Q: Which surface of the target does this binder cover? The target is maleate cis-trans isomerase from Pseudonocardiaceae, and the design is an 89-residue minibinder.

Target sequence: MIRLALLYPTPDAAEDDFIDLAARCDPPAEVVPVHFPWPDGVGDLSALGTEQTYAAVRELGSDAHLERVIPALDGFDAAIFAVTSASFLHGEHGVGRQLRTLRRLTGRPTVSTTSAFQHAVRRLGLTRVALASVYHPSASAHFVRRLAEAGATTVGRVDADAPSDRELAGWTADRIEALVRSCRHDEAQAVVLPETALHTAAIADRLDEAAGRPVLTATQVSVWAAYDVLGQRPRATNAGVLFGRPAACG

Starting binder: GLEEIYSAVEEAEELILFLMVQNGFEKDDDLIKTKKQVQDLKKRVSESDDEDEVEDFRKELERLQKEFEKNLKELKKKSKPPKKVRFVV

Predicted structure:
Amino acid sequence: MIRLALLYPTPDAAEDDFIDLAARCDPPAEVVPVHFPWPDGVGDLSALGTEQTYAAVRELGSDAHLERVIPALDGFDAAIFAVTSASFLHGEHGVGRQLRTLRRLTGRPTVSTTSAFQHAVRRLGLTRVALASVYHPSASAHFVRRLAEAGATTVGRVDADAPSDRELAGWTADRIEALVRSCRHDEAQAVVLPETALHTAAIADRLDEAAGRPVLTATQVSVWAAYDVLGQRPRATNAGVLFGRPAACG
Amino acid sequence: GLEEIYSAVEEAEELILFLMVQNGFEKDDDLIKTKKQVQDLKKRVSESDDEDEVEDFRKELERLQKEFEKNLKELKKKSKPPKKVRFVV
Repeated sequence: MIRLALLYPTPDAAEDDFIDLAARCDPPAEVVPVHFPWPDGVGDLSALGTEQTYAAVRELGSDAHLERVIPALDGFDAAIFAVTSASFLHGEHGVGRQLRTLRRLTGRPTVSTTSAFQHAVRRLGLTRVALASVYHPSASAHFVRRLAEAGATTVGRVDADAPSDRELAGWTADRIEALVRSCRHDEAQAVVLPETALHTAAIADRLDEAAGRPVLTATQVSVWAAYDVLGQRPRATNAGVLFGRPAACG
Repeated sequence: GLEEIYSAVEEAEELILFLMVQNGFEKDDDLIKTKKQVQDLKKRVSESDDEDEVEDFRKELERLQKEFEKNLKELKKKSKPPKKVRFVV
């Protein structure tokens, strides 16, 4: 059985979303959370000022921090760095450098959720997307740049500005669907729904219907990219376009 | 080295973007000019293969960061404080 390490710093957020999707794929994979700590001195993000929060999230994904906290993953086939903002805040070259560092430290093929979105966008040939963002506009702006670097212009965007991963982990299917529906855009080929704290794995068909377009979620792209880096083609019903029949190649 | 200064310039560009959007200053001409100068510096660093230029690049980055900080402070004096940003990871 394929074994995937899910690198994430906050226990009990949405790890089960990844576990559930991967377990029902053909071939199936076992996702195992591997938590790592925040940088020293980062306790409660809500107590930090704006620039301190930005710096803490960047540091969480920095080479220096990762060198201190990321273990070798000898018992795994691949790793997923599932901290979206701790990757996309590092810029175009910083995302790539971070992956090289993670692959060296883990000793395994490694993907990040940000790079997985970029890979999915490229694989599907997407040039125009709508962004259903849970982030504050200042963070959303960085993610928009990461999508553009993969060739996709963001033609519409909604920013929910959620206060925490724990709040997002508690969003109902109806709340997530409402965000996706609010982001409908006639010119968009897909809706991109970032953030690994959201429980989206069980509702992919509902999200696609709400959008009137394929929806790419953080869980979908991350799990898919982990299979792809292993040369595997995952298939699953109710899992979005990446897990169905191959899309028509240009 | 060149890789280190490139990373520092990229970090500065990303922070400038964050602060401009956070404070609602995306359309301020002076901040846009500085952001573009940082982007131009990033390009020049990426095209360089001369380690002797690293100190000059570093000095230029420091000047641009100080210019941005000065202009940002002046704009903040004229504006309401922005909402605290909460990050979701």

A: The binder's first helix lies across target helices bearing Tyr54, His93, His142 and Arg145. Its C-terminal tail reaches in among the target's Trp38, Val57, Val83 and Tyr135. All structures and binding effects described here are computed, not measured.

Q: If V85Y and F87W go into the binder, is the complex more or less stable?

A: It is predicted to be about equally stable, so the starting design remains the running best. In the tail, Trp87 touches the same target residues as phenylalanine, including Tyr54 and Val57. Tyr85 stays against the target's His136 and reaches Asp161, but loses its packing and backbone hydrogen bond with Thr50. Together, the larger side chains seem to add nothing.

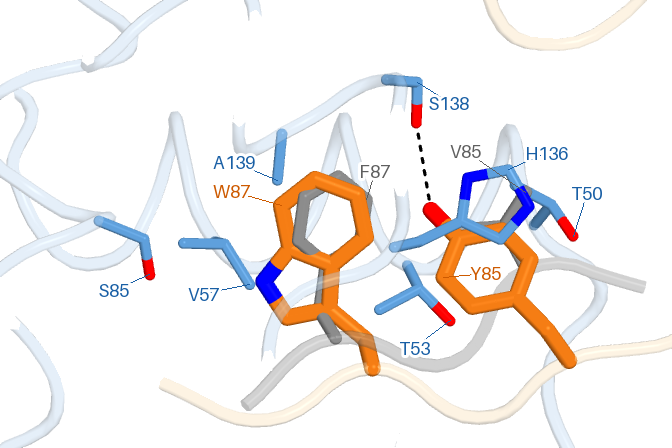
V85Y and F87W, with old side chains in gray, new ones in orange, and target residues including Thr50, Val57 and His136 in blue. Each close-up shows one of several predicted models, with close polar atoms joined by dashes; only those that persist from model to model count as bonds in the text.

Q: Should I expect E11A to leave binding intact, or change it?

A: Expect a change for the better, making this the running best. Glu11, on the first helix, forms a salt bridge with the target's Arg58, which alanine hardly reaches. The contacts don't explain the gain, though exposed salt bridges often barely repay the cost of shedding water.

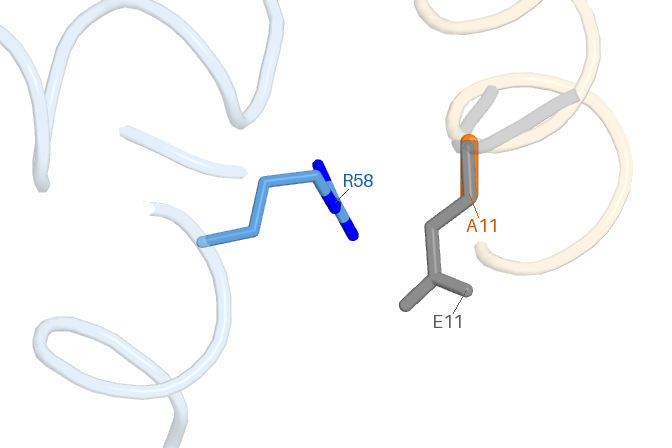
E11A beside the target's Arg58.

Q: Rank L15Y against the running best: which binds more strongly?

A: Neither; they are predicted to be equivalent, and leucine stays. At this first-helix position, both residues rest on the target's Tyr54 and hydrogen bond to it through the backbone. The added hydroxyl finds no partner in this mutant.

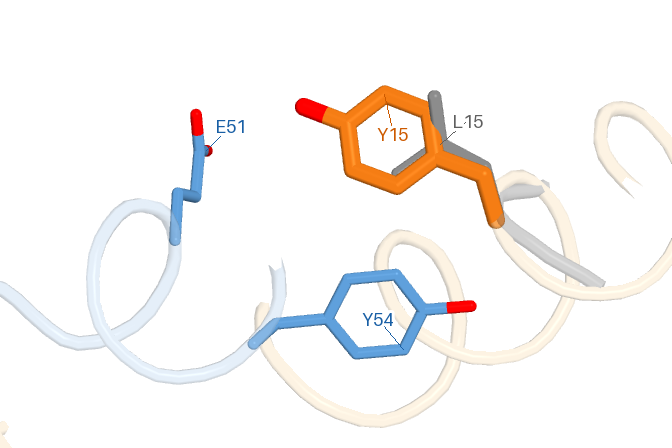
L15Y with the target's Glu51 and Tyr54.

Q: Is the V21F mutant worth pursuing for binding?

A: No, it is predicted to bind far worse. Late in the first helix, phenylalanine meets the target's Pro137 and Ser138 just as valine does. However, binder Glu13 loses its salt bridge to target Arg145, and binder Leu17 comes off target His142. The bulky ring may shift the helix.

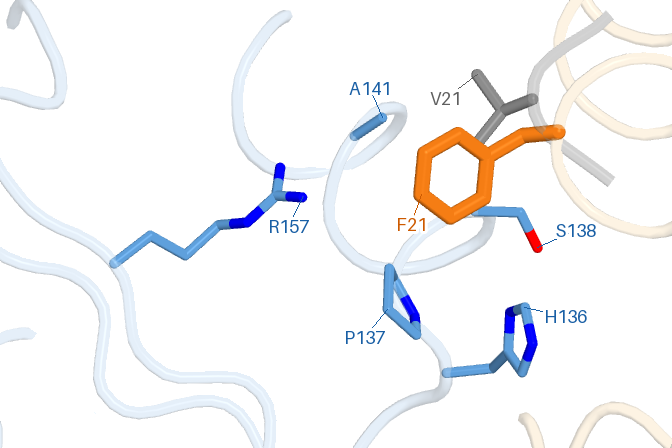
V21F near the target's Pro137, Ser138 and Ala141.

Q: Does a mutant with S7N, L15Y, R86N and V89I retain less affinity than the running best?

A: No, its predicted affinity is higher, and all four mutations carry forward. On the helix, Asn7 keeps serine's hydrogen bond to target Arg97, lies against that residue and adds a bond to His93, while binder Tyr6 loses its own bond to His93. Tyr15 now hydrogen bonds to target Glu51.

In the tail, Asn86 touches target Pro163 as arginine does. Ile89 keeps valine's contacts with the target's Trp38, Val57 and Val83, and extends to Pro9. Both the polar contacts and the fuller packing could help, but no single mutation can take the credit, and L15Y alone is neutral.

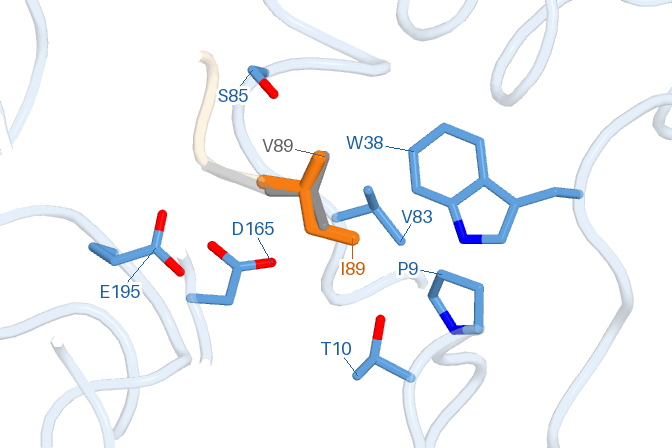
V89I among the target's Pro9, Trp38, Val83 and Asp165.

Q: With E14V and Q39E, would the complex be more or less stable?

A: Less stable, by prediction, so neither is kept. Glu14, midway along the first helix, forms salt bridges with the target's Arg145 and Arg146. Valine gives these up for nonpolar contact with Tyr54 and Leu89. On the second helix, Glu39 turns a glancing contact with target Arg145 into a salt bridge. Apparently that does not make up for Glu14, though the two effects aren't separated.

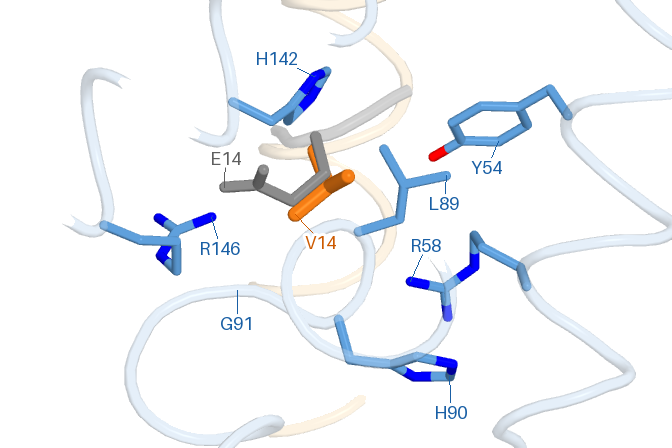
E14V with the target's Tyr54, Leu89, His142 and Arg146.

Q: Would E14L by itself leave binding intact?

A: No, predicted binding becomes far worse, and Glu14 stays. The mutant cannot be placed reliably on the target, so its contacts are unknown. Leucine, like valine, cannot pair with the target's arginines, which suggests that the negative charge matters here.

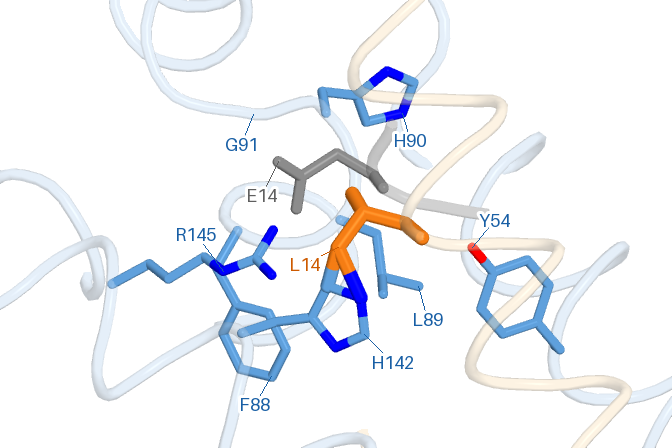
E14L with the target's Gly91, His142 and Arg145.

Q: Which binds more strongly, N86I or the running best?

A: They look equivalent in the predictions, so Asn86 remains. Either side chain leans on the target's Pro163, a tail contact that seems indifferent to polarity.

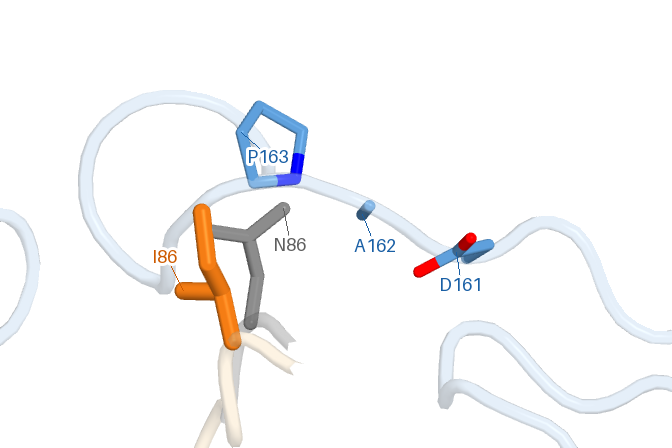
N86I beside the target's Asp161, Ala162 and Pro163.

Q: Is E10Q with Q39W worth pursuing?

A: No, the pair is predicted to bind far worse. On the first helix, Glu10 hydrogen bonds to the target backbone at Glu92, His93 and Gly94. Glutamine shifts that pattern to His90, Glu92 and His93. Trp39 makes no lasting contact, where Gln39 only grazes target Arg145. A carboxylate suits the exposed backbone NH groups at the start of a helix, so its loss is a plausible cause, but the tryptophan may contribute.

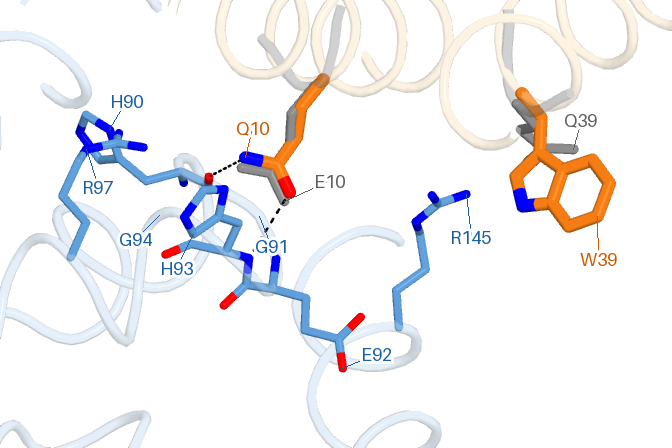
E10Q and Q39W with the target's Glu92, His93, Gly94 and Arg145.

Q: Does Q22Y retain less affinity than the running best?

A: No, it is predicted to hold more, and becomes the running best. Gln22, toward the end of the first helix, sits against the target's Thr50. Tyrosine preserves that contact and adds a hydrogen bond to it. The gain may come from that bond, the more rigid side chain, or both.

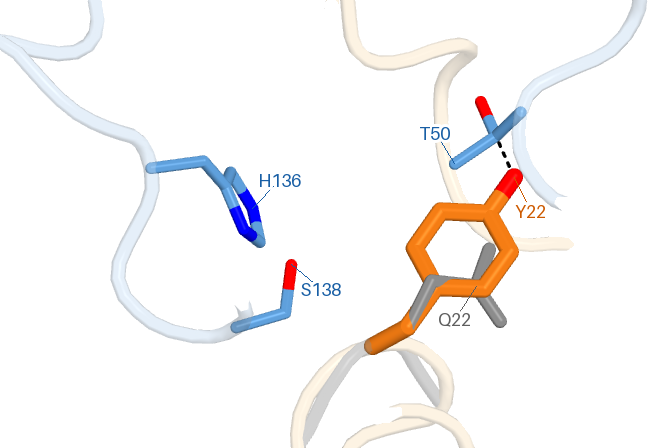
Q22Y with the target's Thr50, His136 and Ser138.

Q: If L19D and Y22F go in together, is the complex more or less stable?

A: Far less stable, as modelled, and both are dropped. Leu19 on the first helix lies against the target's Glu51, so aspartate puts one negative charge beside another. Phe22 still touches target Thr50 but lacks the hydroxyl to bond with it. Repulsion and the missing bond could each contribute.

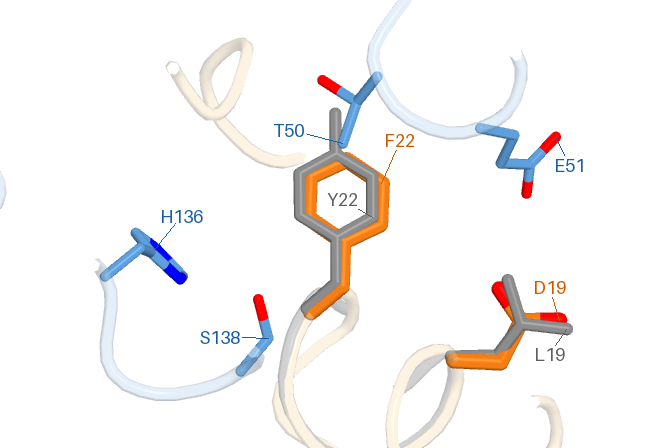
L19D and Y22F near the target's Thr50 and Glu51.

Q: Should I expect N86Y with I89S to leave binding intact, or change it?

A: Expect it to stay intact, with the running best unchanged. Tyr86 remains against target Pro163 but loses asparagine's hydrogen bond to its backbone. Ser89 gives up nonpolar contact with the target's Pro9, Trp38, Val57 and Val83, while adding hydrogen bonds to Ser85 and Asp165. The polar gains may offset the lost packing.

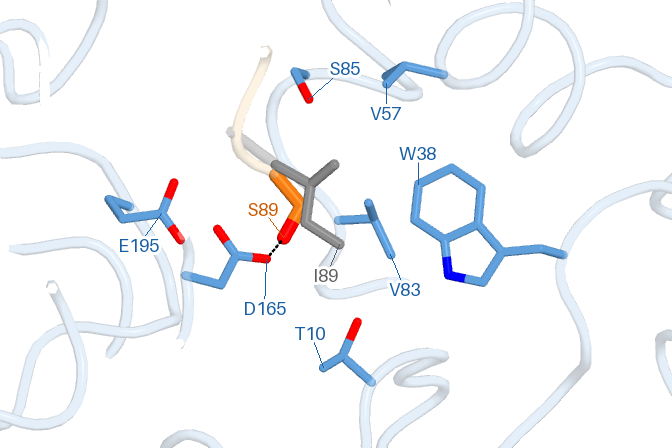
I89S among the target's Trp38, Val83, Ser85 and Asp165.

Q: How does E13D with F87I rank against the running best?

A: The mutant is predicted to bind more strongly, and both mutations are kept. Asp13 holds the first helix's salt bridge to target Arg145 with a shorter side chain. Ile87 stays on the target's Thr53 and Tyr54, exchanging Leu89 and Ala139 for Val57. Nearby, binder Ile89 gains target Tyr8 but loses its backbone bond to Asp165, and binder Lys84 bonds to the backbone of target Leu45. The tail may settle better, although neither mutation is tested alone.

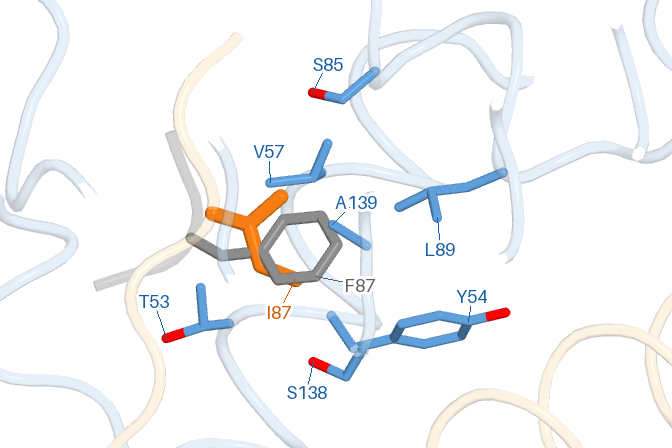
F87I with the target's Thr53, Tyr54, Val57, Leu89 and Ala139.

Q: Is L17P worth pursuing for binding?

A: No, its computed binding is worse, so Leu17 stays. Leucine nestles against the target's Ala141, His142 and Arg145, whereas proline only brushes Arg145. Proline also lacks the backbone NH that a helix relies on, so it may distort the first helix as well.

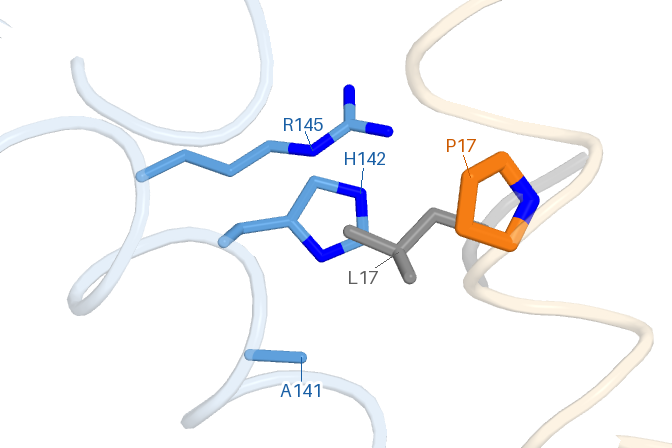
L17P beside the target's Ala141, His142 and Arg145.

Q: Does V88S retain less affinity than the running best?

A: No, predicted affinity is about the same, and valine is retained. In the tail, serine loses contact with the target's Tyr135 and Leu168 but hydrogen bonds to Glu195, and the backbone bond to Ser85 survives. It looks like an even trade in a partly polar site.

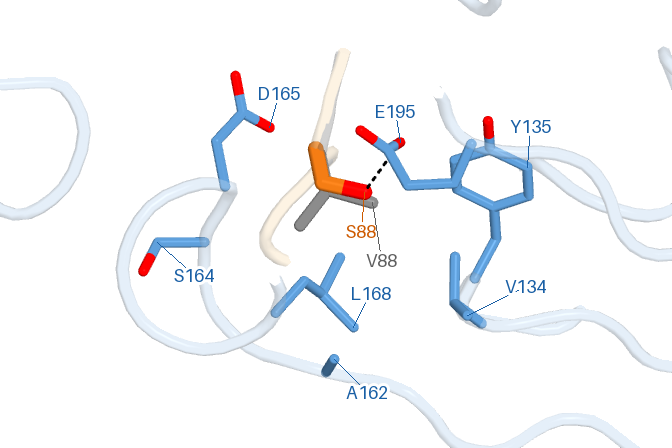
V88S among the target's Tyr135, Ser164, Leu168 and Glu195.

Q: Which design is best overall?

A: The one carrying S7N, E11A, E13D, L15Y, Q22Y, R86N, F87I and V89I, which is predicted to bind far better than the start and has a confidently modelled interface.

Final binder: GLEEIYNAVEAADEYILFLMVYNGFEKDDDLIKTKKQVQDLKKRVSESDDEDEVEDFRKELERLQKEFEKNLKELKKKSKPPKKVNIVI

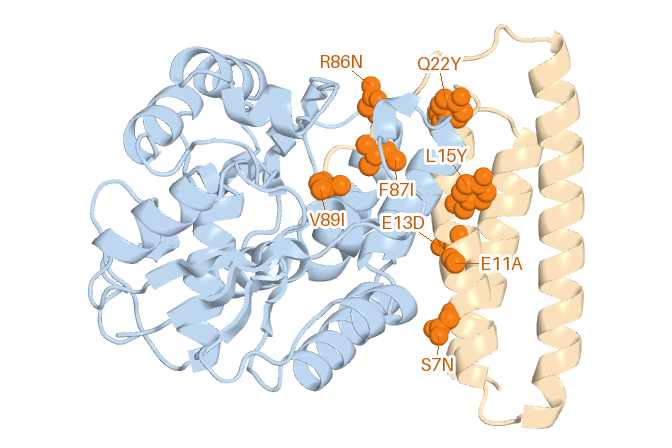
The final complex, with the target in pale blue, the binder in pale orange and side chains that differ from the start as orange spheres.

Q: What does this target want from a binder?

A: The predictions favor a first helix with well-placed acids: Glu14 facing the target's Arg145 and Arg146, Asp13 beside Arg145, and probably Glu10 against the backbone around His93. They also favor alanine at binder position 11, leucine at 17, compact valine at 21 and tyrosine at 22. Asn7 and Tyr15 add hydrogen bonds, though their support comes only from a combined mutant.

The tail is more forgiving. The favored design has isoleucines at 87 and 89, yet position 86 accepts varied side chains, and serine is tolerated at 88, or at 89 alongside Tyr86, with backbone hydrogen bonds preserved.

The predictions argue against nonpolar replacements at 14, proline at 17 and a large ring at 21. Less certainly, because the evidence comes from paired mutations, they disfavor removing the charge at 10 or putting an acid at 19 beside the target's Glu51.